The target is an HPt domain-containing protein from unclassified Bacteroidota: MIQLDLSYLQTISRGDQTFIKEMLTMFLTTTFPELTELKQHAASQSLDMLGSTAHKMKAPIQILGVPVVSDLVLEIETIGKFHVGADSLPQKIELLEGYLKELENQINAILKA

The starting design is a 72-residue minibinder: DSFARVFAYVRILRRLEGRFERRLREARRRGGGSREDRREIRELEALIRQIQNAIFTLLAGALQDEERRRDQ

Co-folded model of the target and the binder:
């Protein structure tokens, strides 16, 4: 089980909850469509496009301070970029989807509070 | 459309940055005569740098992605 860590967002905003909720909402709005694109590119064996999609996902995840997830996205990007290790993509994308769903649950709980 | 997603994040960060830039200008106008004032100026400067770094990270990633698409 991964845990959302808001310490970075809390630090740069001095605890501004409106800002934090805006960033978390934007994360949900952007990240799940990108996960869908990632899965489509993996299914069609479009490794260059898969690498490009993973690249786009990195910075928002890094800003949320979830290194386990950002490291996994970097692994997927690297496979897409260098075309090496593609056999592991189904397992890595499944793991990524699980992490993102755990984050979504935690974020939704925050947004409802 | 990857730019649209990035710019949505940047807009939120720029709004936060502008708020702290205003507070920094106010703190500097007070002259920094006390230790508390000097500490606040340093802290605001550090916060603004961190926000600018986050904006740069988002924009740099979008630019790298655009270069890769054009090379393909």
């Amino acid at each position: 089980m991964i845990q959302l860590d808001l310490s970075y967002l809390q630090t740069i905003s001095r605890g501004d909850q409106t800002f934090i909720k805006e960033m978390l909402t934007m994360f949900l709005t952007t990240t799940f469509p990108e996960l869908t694109e990632l899965k489509q590119h993996a299914a069609s064996q479009s490794l260059d496009m898969l690498g490009s999609t993973a690249h786009k996902m990195k910075a928002p995840i890094q800003i949320l301070g979830v290194p386990v997830v950002s490291d996994l996205v970097l692994e997927i990007e690297t496979i897409g970029k260098f075309h090496v290790g593609a056999d592991s993509l189904p397992q890595k994308i499944e793991l990524l989807e699980g992490y993102l769903k755990e984050l979504e649950n935690q974020i939704n709980a925050i947004l409802k509070a | 459309d990857s730019f649209a997603r990035v710019f949505a994040y940047v807009r939120i960060l720029r709004r936060l940055e502008g708020r702290f830039e205003r507070r920094l200008r106010e703190a500097r106008r007070r002259g920094g005569g006390s230790r508390e004032d000097r500490r606040e100026i340093r802290e605001l400067e550090a916060l603004i740098r961190q926000i600018q770094n986050a904006i740069f990270t988002l924009l740099a990633g979008a630019l790298q992605d655009e270069e890769r698409r054009r090379d393909q």

The site is mostly helical. Target residues Phe19, Met23, Met26, Pro60 and Ile63 form a hydrophobic patch, with Arg14, Asp16 and Glu22 toward one side and Ser52, His55 and Lys56 toward the other. The binder lays two helices across it. All structures and binding effects here come from computation, not experiment.

## Mutant 1: I12L and R15F

The binder's Ile12 nestles among the target's Phe19, Glu22, Met23 and Met26, while its Arg15 forms a salt bridge with Glu22. Predicted affinity decreases sharply. No reliable pose emerges, so the new contacts are unknown. Reshaping a central side chain, losing the charge pair, or both could be responsible.

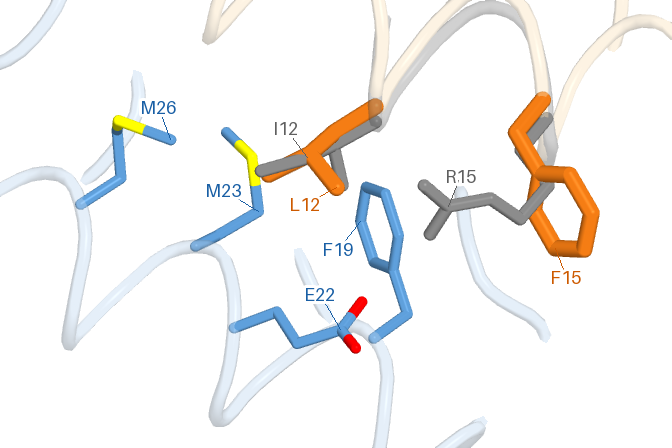
I12L and R15F with target Phe19, Glu22, Met23 and Met26, showing old side chains in gray, new ones in orange and target residues in blue. The close-ups each come from a single predicted structure, whose polar contacts are dashed; the text goes by what most predictions agree on, which may be fewer bonds.

## Mutant 2: E43L and D65E

Binder Glu43 pairs with the target's Arg14, and binder Asp65 hydrogen-bonds to the target's Ser52. This mutant scores below the starting design. Glu65 keeps the hydrogen bond and adds packing on Ser52, but Leu43 only grazes Arg14. The lost salt bridge is a plausible cost.

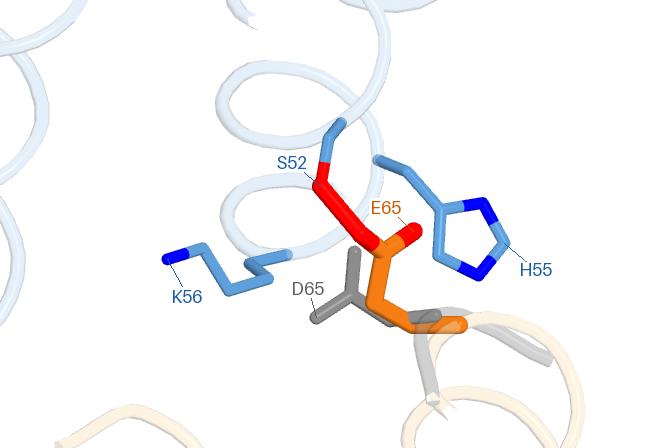
D65E with target Ser52, His55 and Lys56.

## Mutant 3: F20P and R68F

The binder's Phe20 rests on target Ser13 and Arg14. Its Arg68 hydrogen-bonds to the backbone of target Gly51, near the like charge of Lys81. The predicted effect is strongly negative. Phe68 lies against Gly51, Ser52 and Lys81, but Pro20 makes no lasting contact, and binder Glu40 and Glu43 both let go of Arg14. Proline lacks the backbone NH a helix needs and may distort this region.

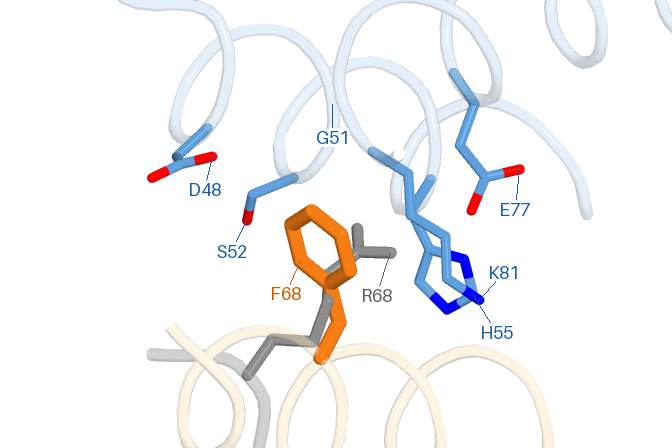
R68F with target Gly51, Ser52, Lys81 and their neighbors.

## Mutant 4: L13K and L58A

Both binder leucines sit on the hydrophobic patch, Leu13 against target Phe19 and Met23, and Leu58 against Ala59, Pro60 and Ile63. The changes are predicted to destabilize the complex severely. The binder adopts a different pose, with Lys13 reaching target Glu22 and Met26 and Ala58 holding no consistent contact. Adding a charge while removing nonpolar bulk probably spoils the original fit.

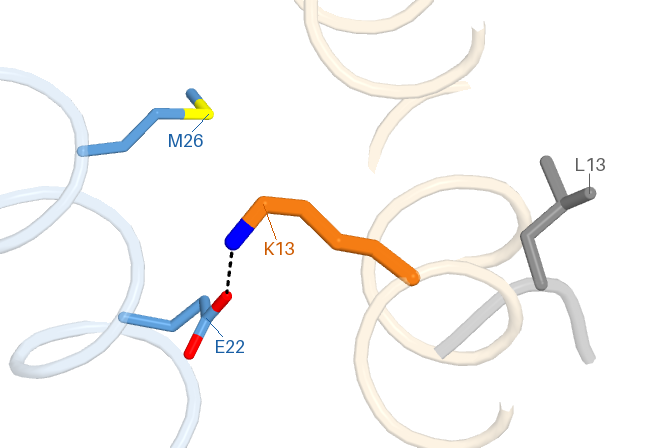
L13K with target Glu22 and Met26, the old binder overlaid on the new pose.

## Mutant 5: R19Y and R68Y

Binder Arg19 forms a salt bridge with target Asp16, and Arg68 bonds to the target's Gly51 backbone. The mutant scores far below the starting design. Tyr68 packs against target Ser52 and Lys81, Tyr19 finds no stable partner, and binder Ile51 leaves target Ile12. Packing by a ring may be poor compensation for the lost polar interactions.

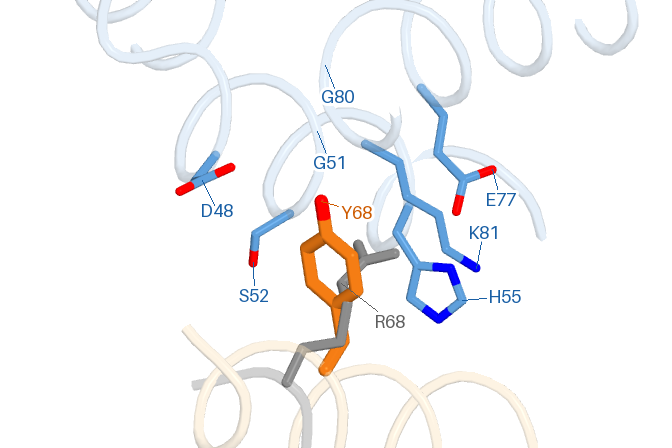
R68Y with target Ser52, Lys81 and nearby residues.

## Mutant 6: L16A and A54L

The binder's Leu16 covers target Ile12, Ser13 and Phe19, while its Ala54 just brushes target Tyr8 and Ile63. Predicted affinity decreases steeply. The model settles on no trustworthy pose. Alanine at 16 could leave a hollow in the interface, though this mutant alone cannot separate the two changes.

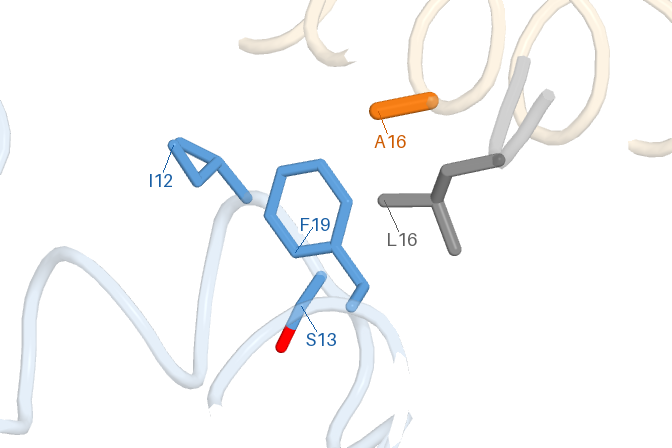
L16A with target Ile12, Ser13 and Phe19.

## Mutant 7: R19K and A54L

Here the same change at binder Ala54, which hardly reaches target Tyr8 and Ile63, accompanies a swap at Arg19, the partner of target Asp16. The pair is expected to enhance affinity, and this mutant becomes the running best.

Lys19 preserves the salt bridge, and Leu54 packs against Tyr8 and Ile63. Filling that space is a likely benefit, although neither change is tested alone and binder Leu13, Leu16 and Leu58 each give up some packing. The result also points to L16A as the trouble in mutant 6.

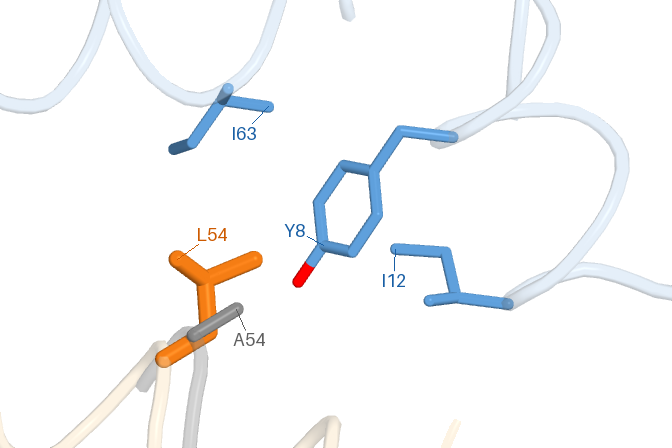
A54L with target Tyr8, Ile12 and Ile63.

## Mutant 8: A8G and D65H

In the running best, binder Ala8 touches target Met26, and Asp65 hydrogen-bonds to target Ser52 and leans on Lys56. The predicted effect is positive, so both changes join R19K and A54L in the new running best.

Gly8 scarcely meets Met26, but His65 keeps the Ser52 bond and spreads across Met49, Ser52, Thr53 and Lys56. Binder Ser2 also gains a hydrogen bond to Lys56, while Arg5 loses its salt bridge with target Glu34. Histidine's ability to both pack and hydrogen-bond may explain the gain, though its effect is not isolated.

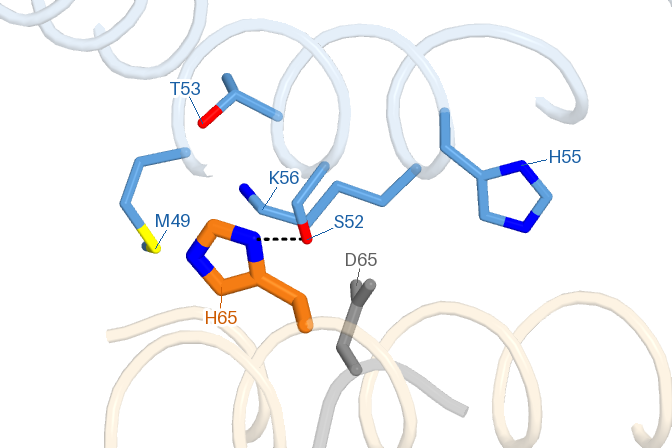
D65H with target Met49, Ser52, Thr53, His55 and Lys56.

## Mutant 9: Y9V and L47M

Binder Tyr9 sits among target Met23, Met26, Thr30 and Pro60 and hydrogen-bonds to Thr30. Binder Leu47 contacts target Ile12 and Arg14. These changes are expected to reduce affinity greatly. Val9 still finds hydrophobic partners but loses Thr30, and Met47 keeps only Arg14. Valine has neither tyrosine's reach nor its hydroxyl, which may account for part of the drop.

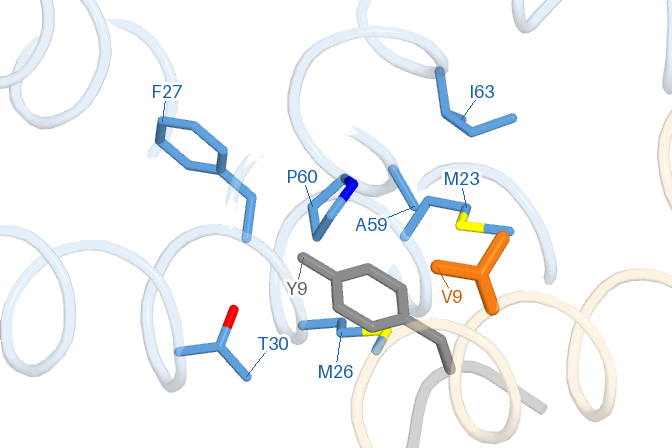
Y9V with target Met23, Met26, Thr30, Pro60 and their neighbors.

## Mutant 10: L16I and F20K

The binder's Leu16 lies on target Ser13 and Phe19, and its Phe20 on Ser13 and Arg14. Predicted affinity is about the same, and the running best stands. Ile16 retains its partners and adds target Asp16, while Lys20 packs where the ring did. The hydrocarbon stem of lysine seems sufficient there.

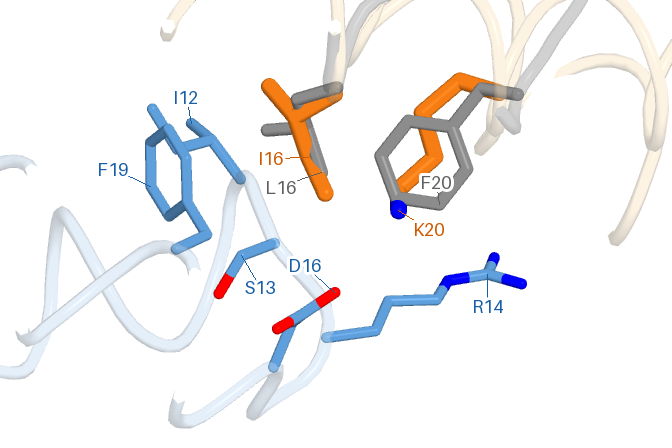
L16I and F20K with target Ile12, Ser13, Arg14, Asp16 and Phe19.

## Mutant 11: R5V and R68L

Binder Arg5 runs along target Thr30, Pro33 and Glu34 and pairs with Glu37, close to the positive Lys56. Binder Arg68 now rests on target Met49 and Ser52. The mutant scores level with the running best and is not kept. Val5 touches only Thr30, Leu68 meets Asp48 and Met49, and binder His65 gains a hydrogen bond to Glu37. Relief from Lys56 repulsion might offset the lost salt bridge.

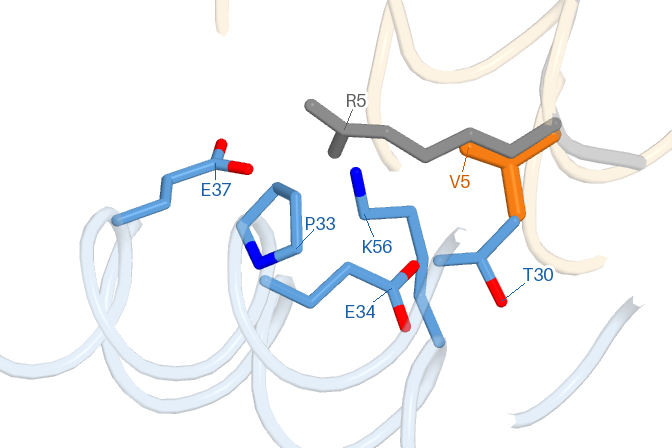
R5V with target Thr30, Pro33, Glu34, Glu37 and Lys56.

## Mutant 12: F20L and R23Q

Binder Phe20 contacts target Ser13 and Arg14, and binder Arg23 puts a like charge near Arg14. The predicted effect is neutral, leaving the running best in place. Leu20 packs on Arg14 and Gln23 hydrogen-bonds to it, but binder Glu43 loses its salt bridge. One polar contact may simply replace another.

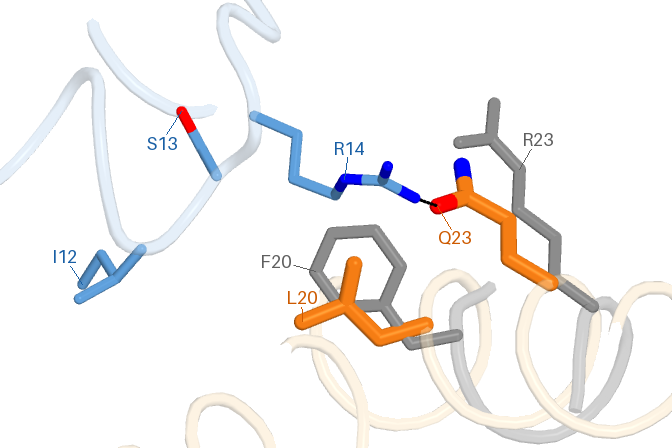
F20L and R23Q with target Ile12, Ser13 and Arg14.

## Mutant 13: G8L and L16M

The binder's Gly8 makes only glancing contact with target Met26, and its Leu16 sits against Ser13 and Phe19. Little change in affinity is expected, so neither change carries forward. Leu8 packs on Met26, and Met16 adds target Asp16 to the earlier contacts. The extra packing brings no evident gain, which the contacts do not explain.

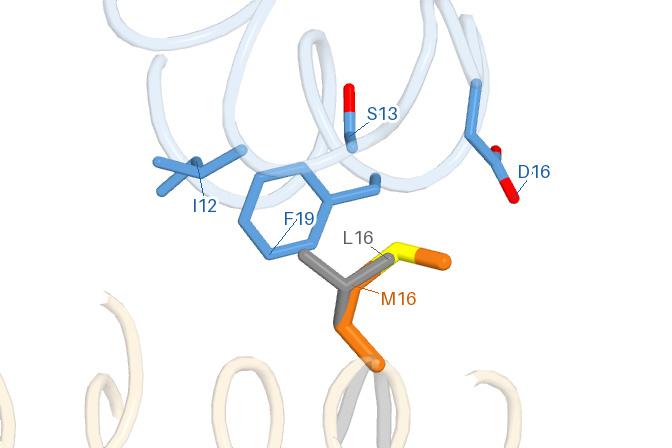
L16M with target Ile12, Ser13, Asp16 and Phe19.

## Mutant 14: L13T and L47F

Binder Leu13 presses against target Phe19 and Met23, and Leu47 against target Ile12 and Arg14. The predicted effect is large and negative. Thr13 hardly reaches its partners and Phe47 keeps only Arg14. Binder Glu40 also loses Arg14, and Leu54 loses Ile63. As with lysine earlier, a polar residue at 13 probably suits the patch poorly, though Phe47 may share the blame.

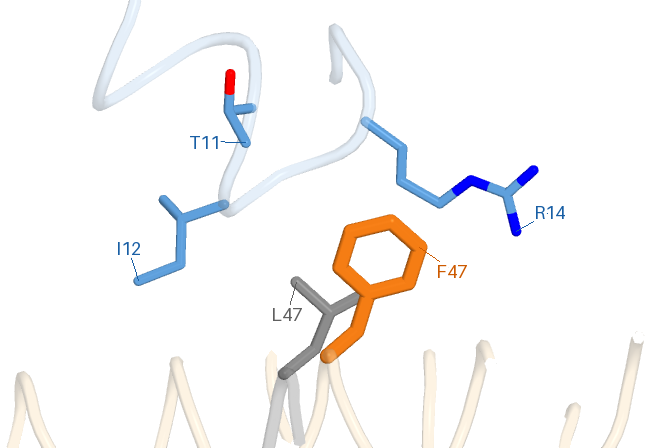
L47F with target Thr11, Ile12 and Arg14.

## Mutant 15: R5F and R68A

These changes again replace binder Arg5, which pairs with target Glu37, and Arg68, which lies on target Met49 and Ser52. Predicted affinity holds roughly steady, and the running best is retained. Phe5 covers Thr30, Pro33 and Glu34 without the salt bridge, while Ala68 barely makes contact. Neither arginine appears essential.

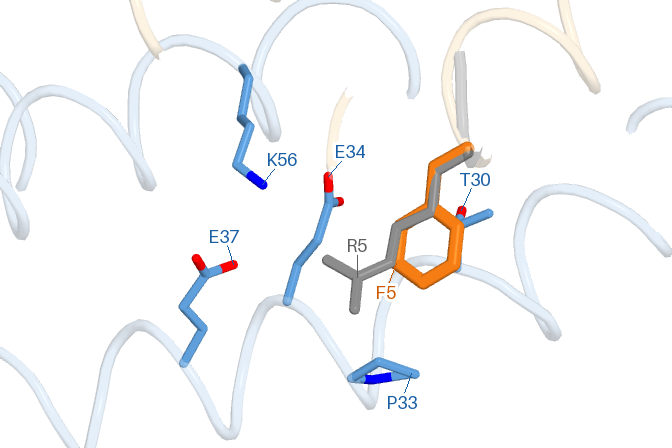
R5F with target Thr30, Pro33, Glu34, Glu37 and Lys56.

## Mutant 16: L58M and R68N

Binder Leu58 touches target Pro60, and Arg68 touches target Met49 and Ser52. The mutant scores about even with the running best and is set aside. Met58 packs on Ala59 and Pro60, while Asn68 only skims Asp48, Met49 and Ser52. Methionine apparently supplies the nonpolar bulk that alanine lacked.

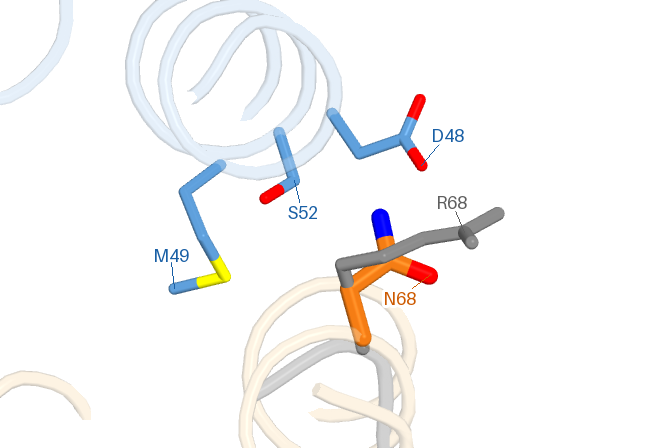
R68N with target Asp48, Met49 and Ser52.

## What this target wants

The best design overall is mutant 8, which carries A8G, R19K, A54L and D65H: DSFARVFGYVRILRRLEGKFERRLREARRRGGGSREDRREIRELEALIRQIQNLIFTLLAGALQHEERRRDQ

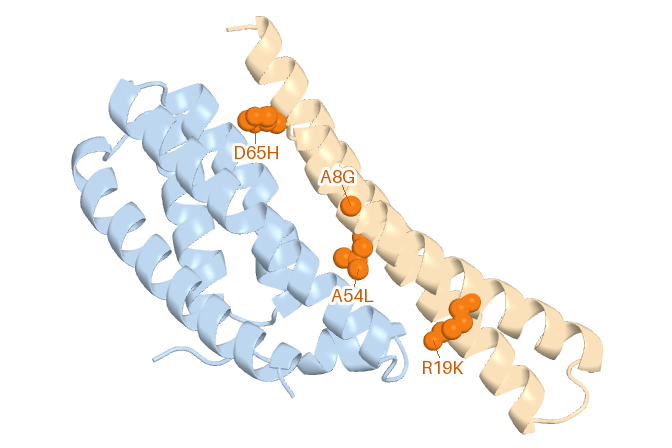
The whole final complex, with the target in pale blue, the binder in pale orange and side chains that differ from the start as orange spheres.

The predictions favor a well-filled hydrophobic center. Binder Tyr9, Ile12 and Leu13 cover the target's Phe19, Met23 and Met26, with the tyrosine also bonding to Thr30. Position 16 accepts leucine, isoleucine or methionine, and position 58 accepts leucine or methionine against target Pro60. Leucine is the favored residue at 54, against target Ile63, and at 47, against target Ile12 and Arg14.

At the rim, the models favor complementary charges: binder Arg15 for target Glu22, a positive residue at 19 for Asp16, and Glu40 and Glu43 for Arg14. Histidine at 65 suits the surface around target Ser52. Binder positions 5, 8, 20, 23 and 68 look more tolerant.

Because the changes come in pairs, the cautions are inferences. The predictions argue against small residues at 9, 16 and 58, polar ones at 13, proline at 20 and uncompensated loss of the salt bridges to target Arg14, Asp16 or Glu22. Leucine at 12, methionine or phenylalanine at 47 and aromatic rings at 68 appear only in mutants with much lower predicted affinity, so they deserve care too.